Interviewer: The target is an HTH GntR-type domain-containing protein from Actinomycetes, and the site is a patch of its loops.

Target sequence: MEWDPLRSRWEQVHEVITARIRAGTYPPGQRIPSLLDIQAEFGIANVTARKVLVKLREDGLVVSPPGMGTFVVRELPPETD

Starting nanobody: EVQLVESGGGLVQPGGSLTLSCAASGSTFSDLYMAWYRQAPGKKRELVAEIYNDGITDYMDSVKGRFTISRDNAKNSVYLQMNSLRAEDTAVYYCAALEFESEVRPTAHWGQGTLVTVSS

This is the structural model for those sequences.
Amino acid sequence: MEWDPLRSRWEQVHEVITARIRAGTYPPGQRIPSLLDIQAEFGIANVTARKVLVKLREDGLVVSPPGMGTFVVRELPPETD
Amino acid sequence: EVQLVESGGGLVQPGGSLTLSCAASGSTFSDLYMAWYRQAPGKKRELVAEIYNDGITDYMDSVKGRFTISRDNAKNSVYLQMNSLRAEDTAVYYCAALEFESEVRPTAHWGQGTLVTVSS
């Protein structure tokens, strides 16, 4: 992807993944790419990828059961925009 | 409470086949996400295959074309058909389930594991 230098990389990756979730590229109830997959796809550090996952959980878009990875919630919250 | 019991592990020659079974009880099985994980000695547990409640499946790259996950909702069971087995497939295989309720947090469940050994 083409980076906007005026915004943090984690915010830009979060925006991309949110759009994929909302568009159904990652459907409700299904696994999203792992931390390692996110790092590899976007060329970002581990700590940056972790910030993305934290924000996705805070937004109510995903859940991360211990030992099982990260899944899109069954019912997406409405957009706040 | 969901309980998972694995079976079907054993010793098999390279190139051989084995079918693992996992019986689930204590919940509405048709709502469960089901998966097989494995853990080889000295390695971290890894996802092998998964099957969603709507029947969609996915596999780790090294087992694609050799392993097939399936579910039988009438028998409350999930299966892993393993063909063309290799020494690298030697591991303890764990059945796992995610119980999605109408509430916020899905509950994860794990079986006790079944050993698969692939050796000459």
């Amino acid at each position: 992807m083409e980076w906007d230098p005026l915004r943090s990389r984690w915010e830009q990756v979060h925006e991309v993944i949110t759009a994929r979730i909302r568009a159904g590229t990652y459907p409700p109830g299904q696994r999203i790419p792992s931390l390692l997959d996110i790092q590899a796809e976007f060329g970002i550090a581990n700590v940056t990828a972790r910030k993305v996952l934290v924000k996705l959980r805070e937004d109510g878009l995903v859940v991360s059961p211990p030992g099982m990875g990260t899944f899109v919630v069954r019912e997406l919250p409405p957009e706040t925009d | 409470e969901v309980q998972l019991v694995e079976s079907g592990g054993g010793l098999v020659q390279p190139g051989g086949s084995l079918t693992l079974s996992c019986a689930a009880s204590g919940s509405t099985f048709s709502d469960l996400y089901m998966a097989w994980y494995r853990q080889a000695p000295g390695k971290k547990r890894e996802l092998v295959a998964e099957i969603y409640n709507d029947g969609i499946t996915d596999y780790m790259d090294s087992v694609k074309g050799r392993f097939t996950i399936s579910r039988d909702n009438a028998k409350n069971s999930v299966y892993l058909q393993m063909n063309s087995l290799r020494a690298e497939d030697t591991a303890v295989y764990y059945c796992a389930a995610l119980e999605f309720e109408s509430e916020v947090r899905p509950t994860a469940h794990w079986g006790q594991g079944t050993l698969v050994t692939v050796s000459s």

How do they meet?

Designer: Numbering sequentially along each chain, the binder's Y33, Y37, E50 and Y52 make polar contacts with target R31, while CDR3 lies against a largely hydrophobic surface including target V63, P65, M68 and F71. All structures and binding outcomes here are predicted, not measured.

Interviewer: Does Y33→F in CDR1 cost us any binding?

Designer: The tyrosine hydrogen-bonds to target R31 and rests against M68 and F71. Yes, predicted binding falls, and the mutant has no reliable pose. Phenylalanine lacks only the hydroxyl, so that hydrogen bond probably matters.

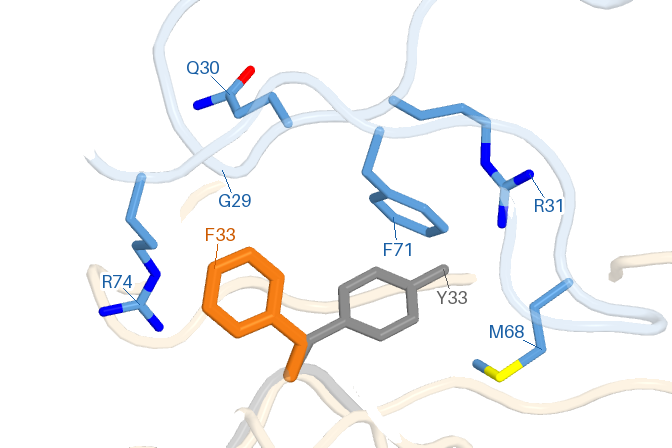
Y33→F laid onto the parent pose, with the old side chain gray, the new one orange, and target residues including R31, M68 and F71 blue. These views use one predicted model apiece and draw its polar contacts as dashes; some don't hold up in repeat predictions, and the text doesn't count them.

Interviewer: With Y33→W, does the binder become less sticky?

Designer: This replaces the same tyrosine beside target R31, M68 and F71. Yes, it is modelled as less sticky, with no settled placement. Tryptophan can donate a hydrogen bond, but its larger ring presumably puts the donor elsewhere.

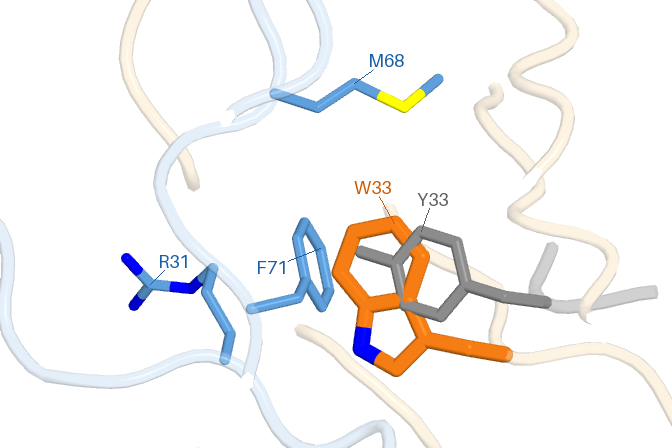
Y33→W beside target R31, M68 and F71.

Interviewer: Is binding diminished in the E103→P mutant?

Designer: This CDR3 glutamate has no consistent contact with the target. No, predicted binding is greatly enhanced. Proline nestles against target R74 and E75, with a backbone-to-backbone hydrogen bond to R74. Binder V104 gains contact with target V73, though binder F100 leaves target G29. Proline may stiffen the loop in a suitable shape, and removing a negative charge near target E75 could help. This becomes the parent sequence.

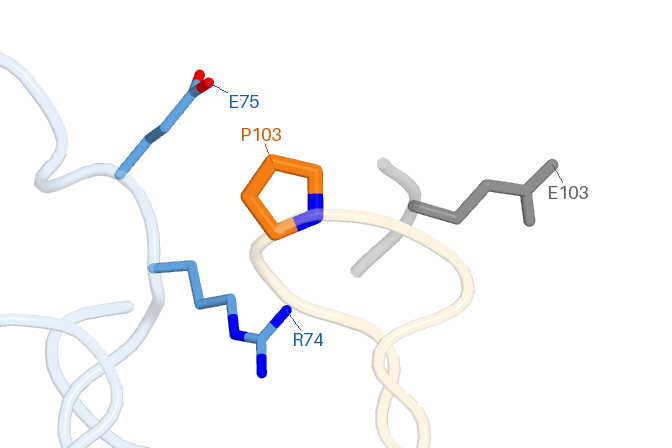
E103→P beside target R74 and E75, with the old binder laid onto the new pose.

Interviewer: What does F100→W do to affinity?

Designer: In the parent sequence, this CDR3 phenylalanine touches target V63 and R74. The substitution raises predicted affinity. Tryptophan keeps those contacts and adds target F71 and V73, probably because its broader ring covers more surface. Binder D31 also gains a salt bridge to target R74, and binder L47 meets target R31. We carry it forward.

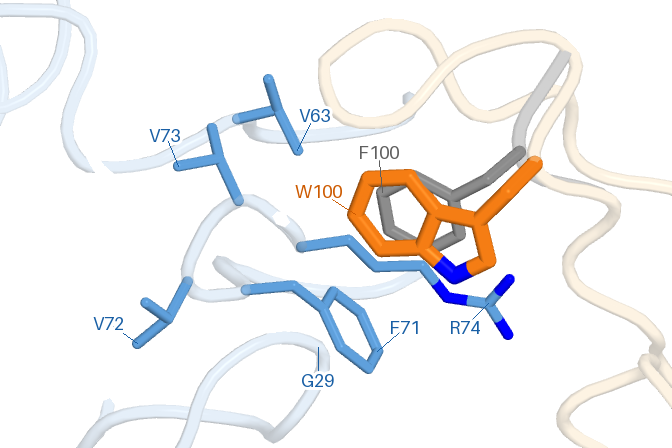
F100→W among target V63, F71, V73 and R74.

Interviewer: Does P103→E cost us anything?

Designer: That removes the proline lying against target R74 and E75. Yes, predicted binding drops sharply, and no dependable pose emerges. Even with W100 present, the binder's loop seems to need proline's constraint.

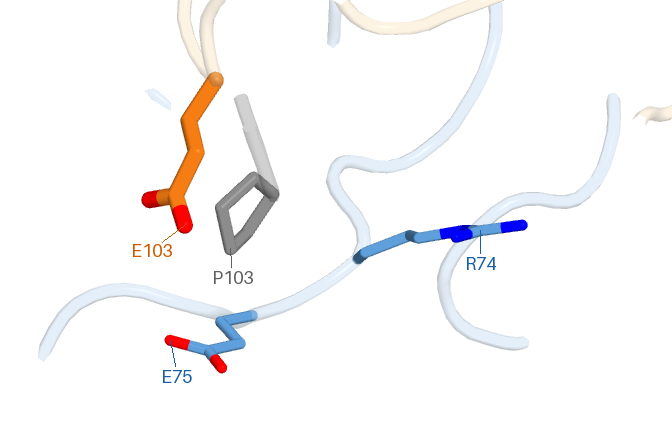
P103→E laid onto the parent pose, near target R74 and E75.

Interviewer: Is the binder less sticky with L98→F?

Designer: This CDR3 leucine sits against target P65, M68 and F71. Yes, the mutant is predicted to be far less sticky and cannot be placed with confidence. Phenylalanine is also hydrophobic, but its rigid ring is probably too bulky here.

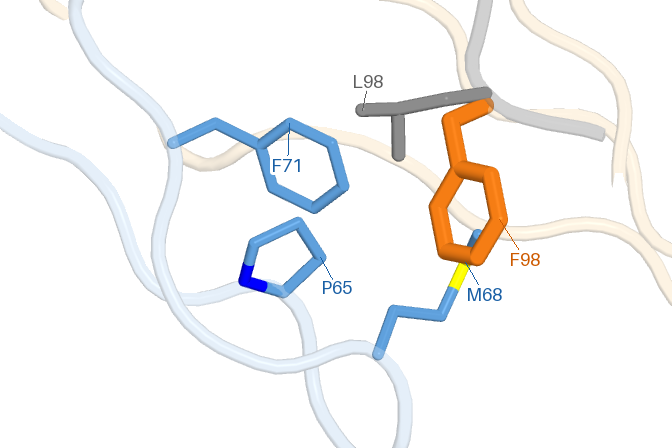
L98→F laid onto the parent pose, near target P65, M68 and F71.

Interviewer: Is binding diminished with L98→F + P106→Y?

Designer: Alongside that leucine, this replaces a CDR3 proline touching target V63 and P65. Yes, computed binding is greatly diminished, with no convincing pose. L98→F is damaging enough alone that the tyrosine's effect cannot be judged.

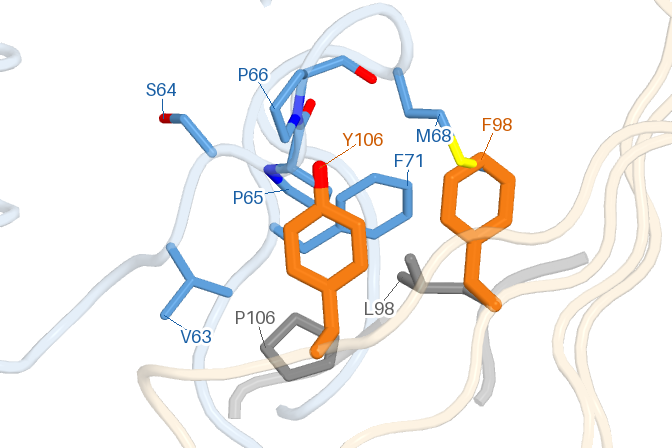
L98→F + P106→Y laid onto the parent pose, near target V63, P65, M68 and F71.

Interviewer: What does I56→N + P106→V do to affinity?

Designer: I56 in CDR2 only grazes target Q30, while binder P106 contacts target V63 and P65. The pair raises predicted affinity and becomes the parent sequence. Both new residues keep their predecessors' partners, and binder W100 loses target F71, so the contacts don't explain the gain. Asparagine might suit an exposed position, or valine might relax the loop, but neither can take sole credit.

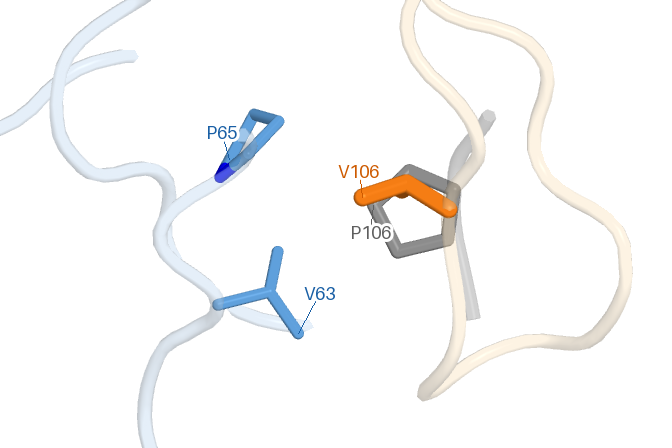
P106→V beside target V63 and P65.

Interviewer: Does N56→G + L98→Y cost us binding?

Designer: The asparagine brushes target Q30, and the leucine still meets target P65, M68 and F71. Yes, the predicted loss is large, and the pose is uncertain. An aromatic ring at binder position 98 is again the suspect, though glycine could contribute.

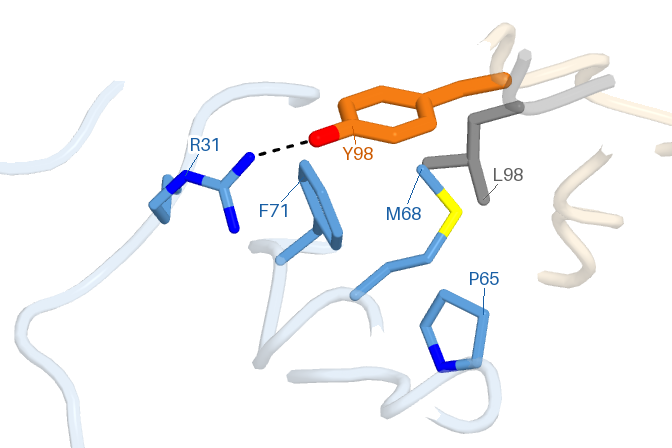
L98→Y near target R31, P65, M68 and F71.

Interviewer: With A96→W, does the binder become less sticky?

Designer: This alanine at the base of CDR3 just reaches target M68. Yes, it is expected to be much less sticky, with no trustworthy pose. There is probably too little room for tryptophan.

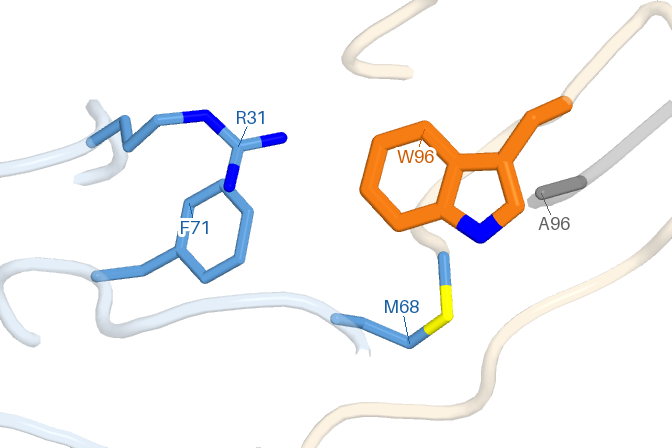
A96→W near target R31, M68 and F71.

Interviewer: Is binding diminished in the E50→D mutant?

Designer: This CDR2 glutamate forms a salt bridge with target R31. No, predicted binding is essentially undiminished. Aspartate keeps the bridge, suggesting that a shorter acid can still reach. The parent sequence retains glutamate.

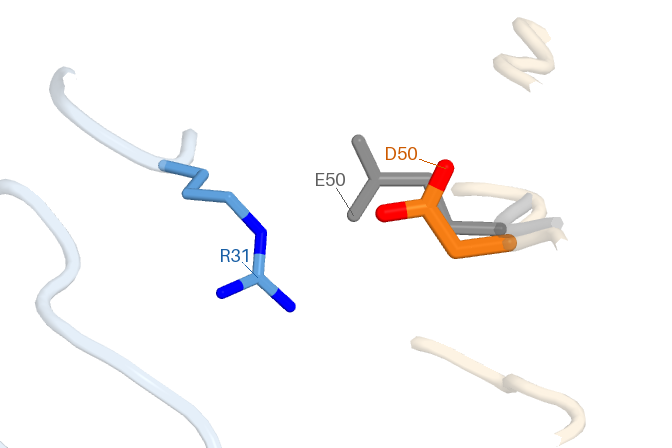
E50→D beside target R31.

Interviewer: What does W100→E do to affinity?

Designer: The tryptophan now spans target G29, V63, V73 and R74. Replacing it lowers predicted affinity steeply. Glutamate touches only target R74 and forms a salt bridge there, while binder D31 loses both its salt bridge and its backbone hydrogen bond to that arginine. The new charge pair apparently cannot repay the lost packing, and may displace D31.

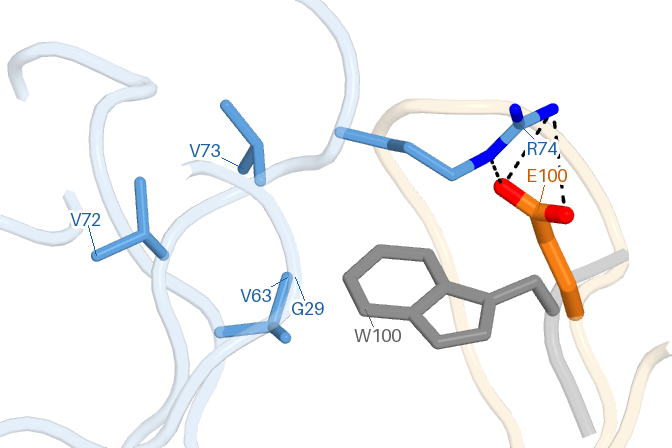
W100→E among target G29, V63, V73 and R74.

Interviewer: Does A96→Y cost us anything?

Designer: This is again the alanine skimming target M68. Yes, it costs a great deal of predicted binding. Tyrosine does press against M68, but the binder's Y33, L98 and A108 all lose contact with that methionine. As with tryptophan, bulk here probably crowds out useful neighbours.

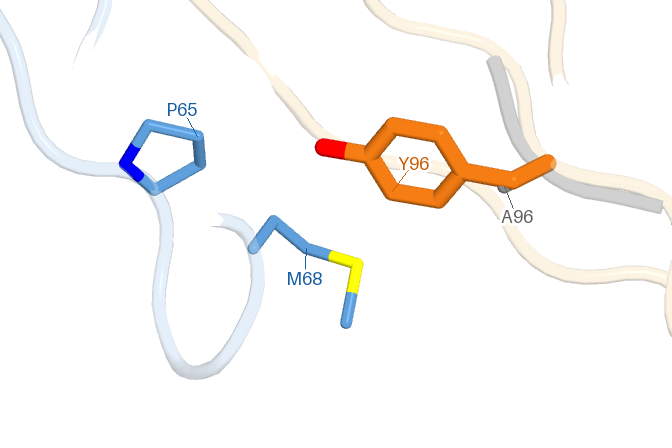
A96→Y beside target P65 and M68.

Interviewer: Is the binder less sticky with L98→I?

Designer: Leucine's partners remain target P65, M68 and F71. No, the mutant is modelled as about equally sticky. Isoleucine keeps those partners, although binder Y33 loses target M68. This spot seems to accept an aliphatic side chain of leucine's size more readily than a ring. Leucine stays in the parent sequence.

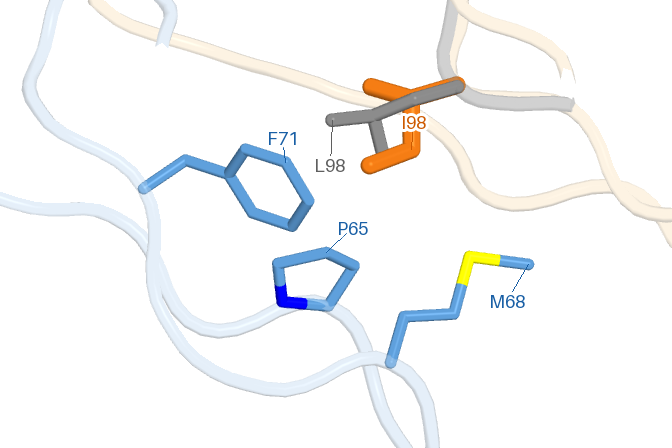
L98→I beside target P65, M68 and F71.

Interviewer: Is binding diminished with Y52→D + W100→F?

Designer: Y52 in CDR2 leans on target Q30 and hydrogen-bonds to the backbone of target R31, while the tryptophan covers target G29, V63, V73 and R74. Yes, predicted binding is greatly diminished. Aspartate scarcely reaches Q30, phenylalanine keeps only G29 and R74, and binder D31 loses its salt bridge. Both smaller side chains give up contacts, so both may contribute.

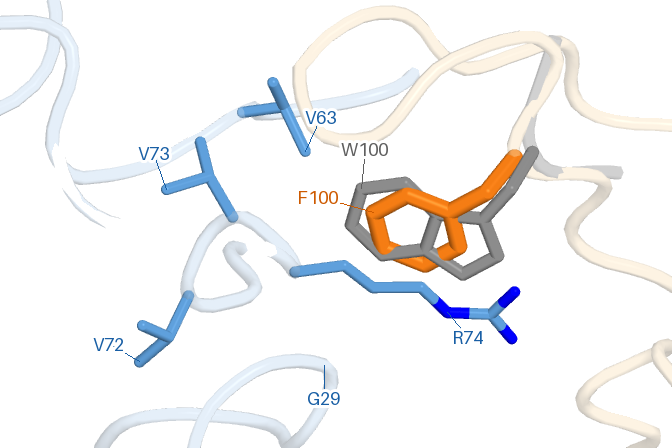
W100→F among target G29, V63, V73 and R74.

Interviewer: What does Y52→D alone do to affinity?

Designer: It removes the same tyrosine from target Q30 and R31. That lowers predicted affinity, though less than the pair does, which again argues for tryptophan at binder position 100. Aspartate hydrogen-bonds to Q30, but the ring's packing and the bond to R31's backbone disappear, as does binder D31's salt bridge to target R74. Aspartate is probably too short to do tyrosine's job.

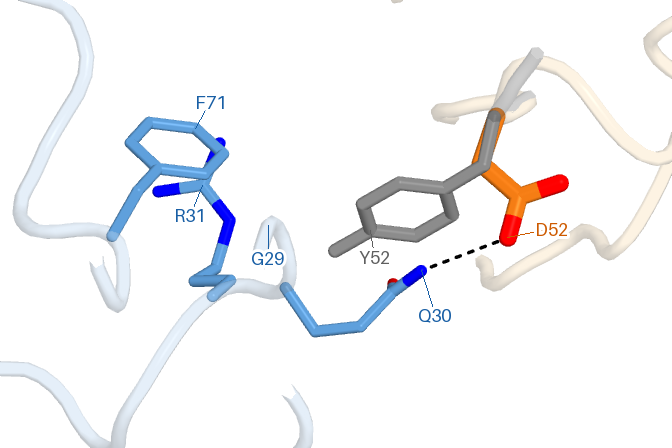
Y52→D near target G29, Q30, R31 and F71.

Interviewer: Which design comes out best overall?

Designer: The one carrying I56→N + F100→W + E103→P + P106→V. It is predicted to bind far better than the start, with a confidently modelled interface.

Its sequence is: EVQLVESGGGLVQPGGSLTLSCAASGSTFSDLYMAWYRQAPGKKRELVAEIYNDGNTDYMDSVKGRFTISRDNAKNSVYLQMNSLRAEDTAVYYCAALEWESPVRVTAHWGQGTLVTVSS

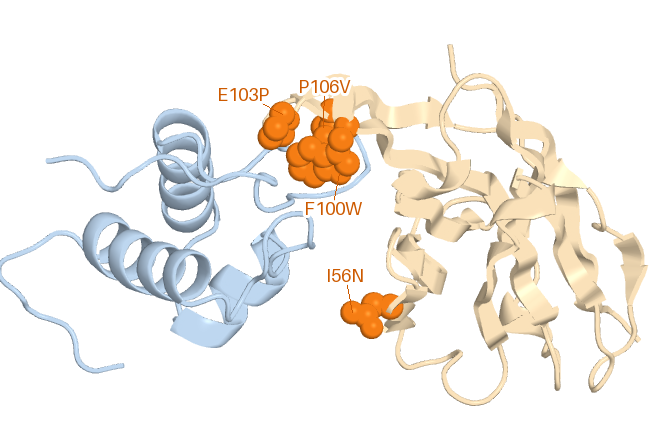
The final complex, with the target pale blue, the binder pale orange, and side chains that differ from the start as orange spheres.

Interviewer: So what does this target want from a binder?

Designer: Around target R31, the predictions favor well-placed polar groups: tyrosines at binder positions 33 and 52, and either acid at 50. Framework Y37 also hydrogen-bonds there, though no mutant tests it. Against target P65, M68 and F71, they favor leucine or isoleucine at binder position 98, with a small alanine at 96.

Along target V63, V73, R74 and E75, they favor a broad tryptophan at binder position 100 and proline at 103, the substitution with the largest predicted gain, while binder D31 holds R74. Valine at binder position 106 and asparagine at 56 are supported only as a pair.

In the binder, they argue against aromatic rings at 96 or 98, acids at 52, 100 or 103, and phenylalanine or tryptophan at 33. A new contact can be a poor trade when neighbouring residues lose theirs.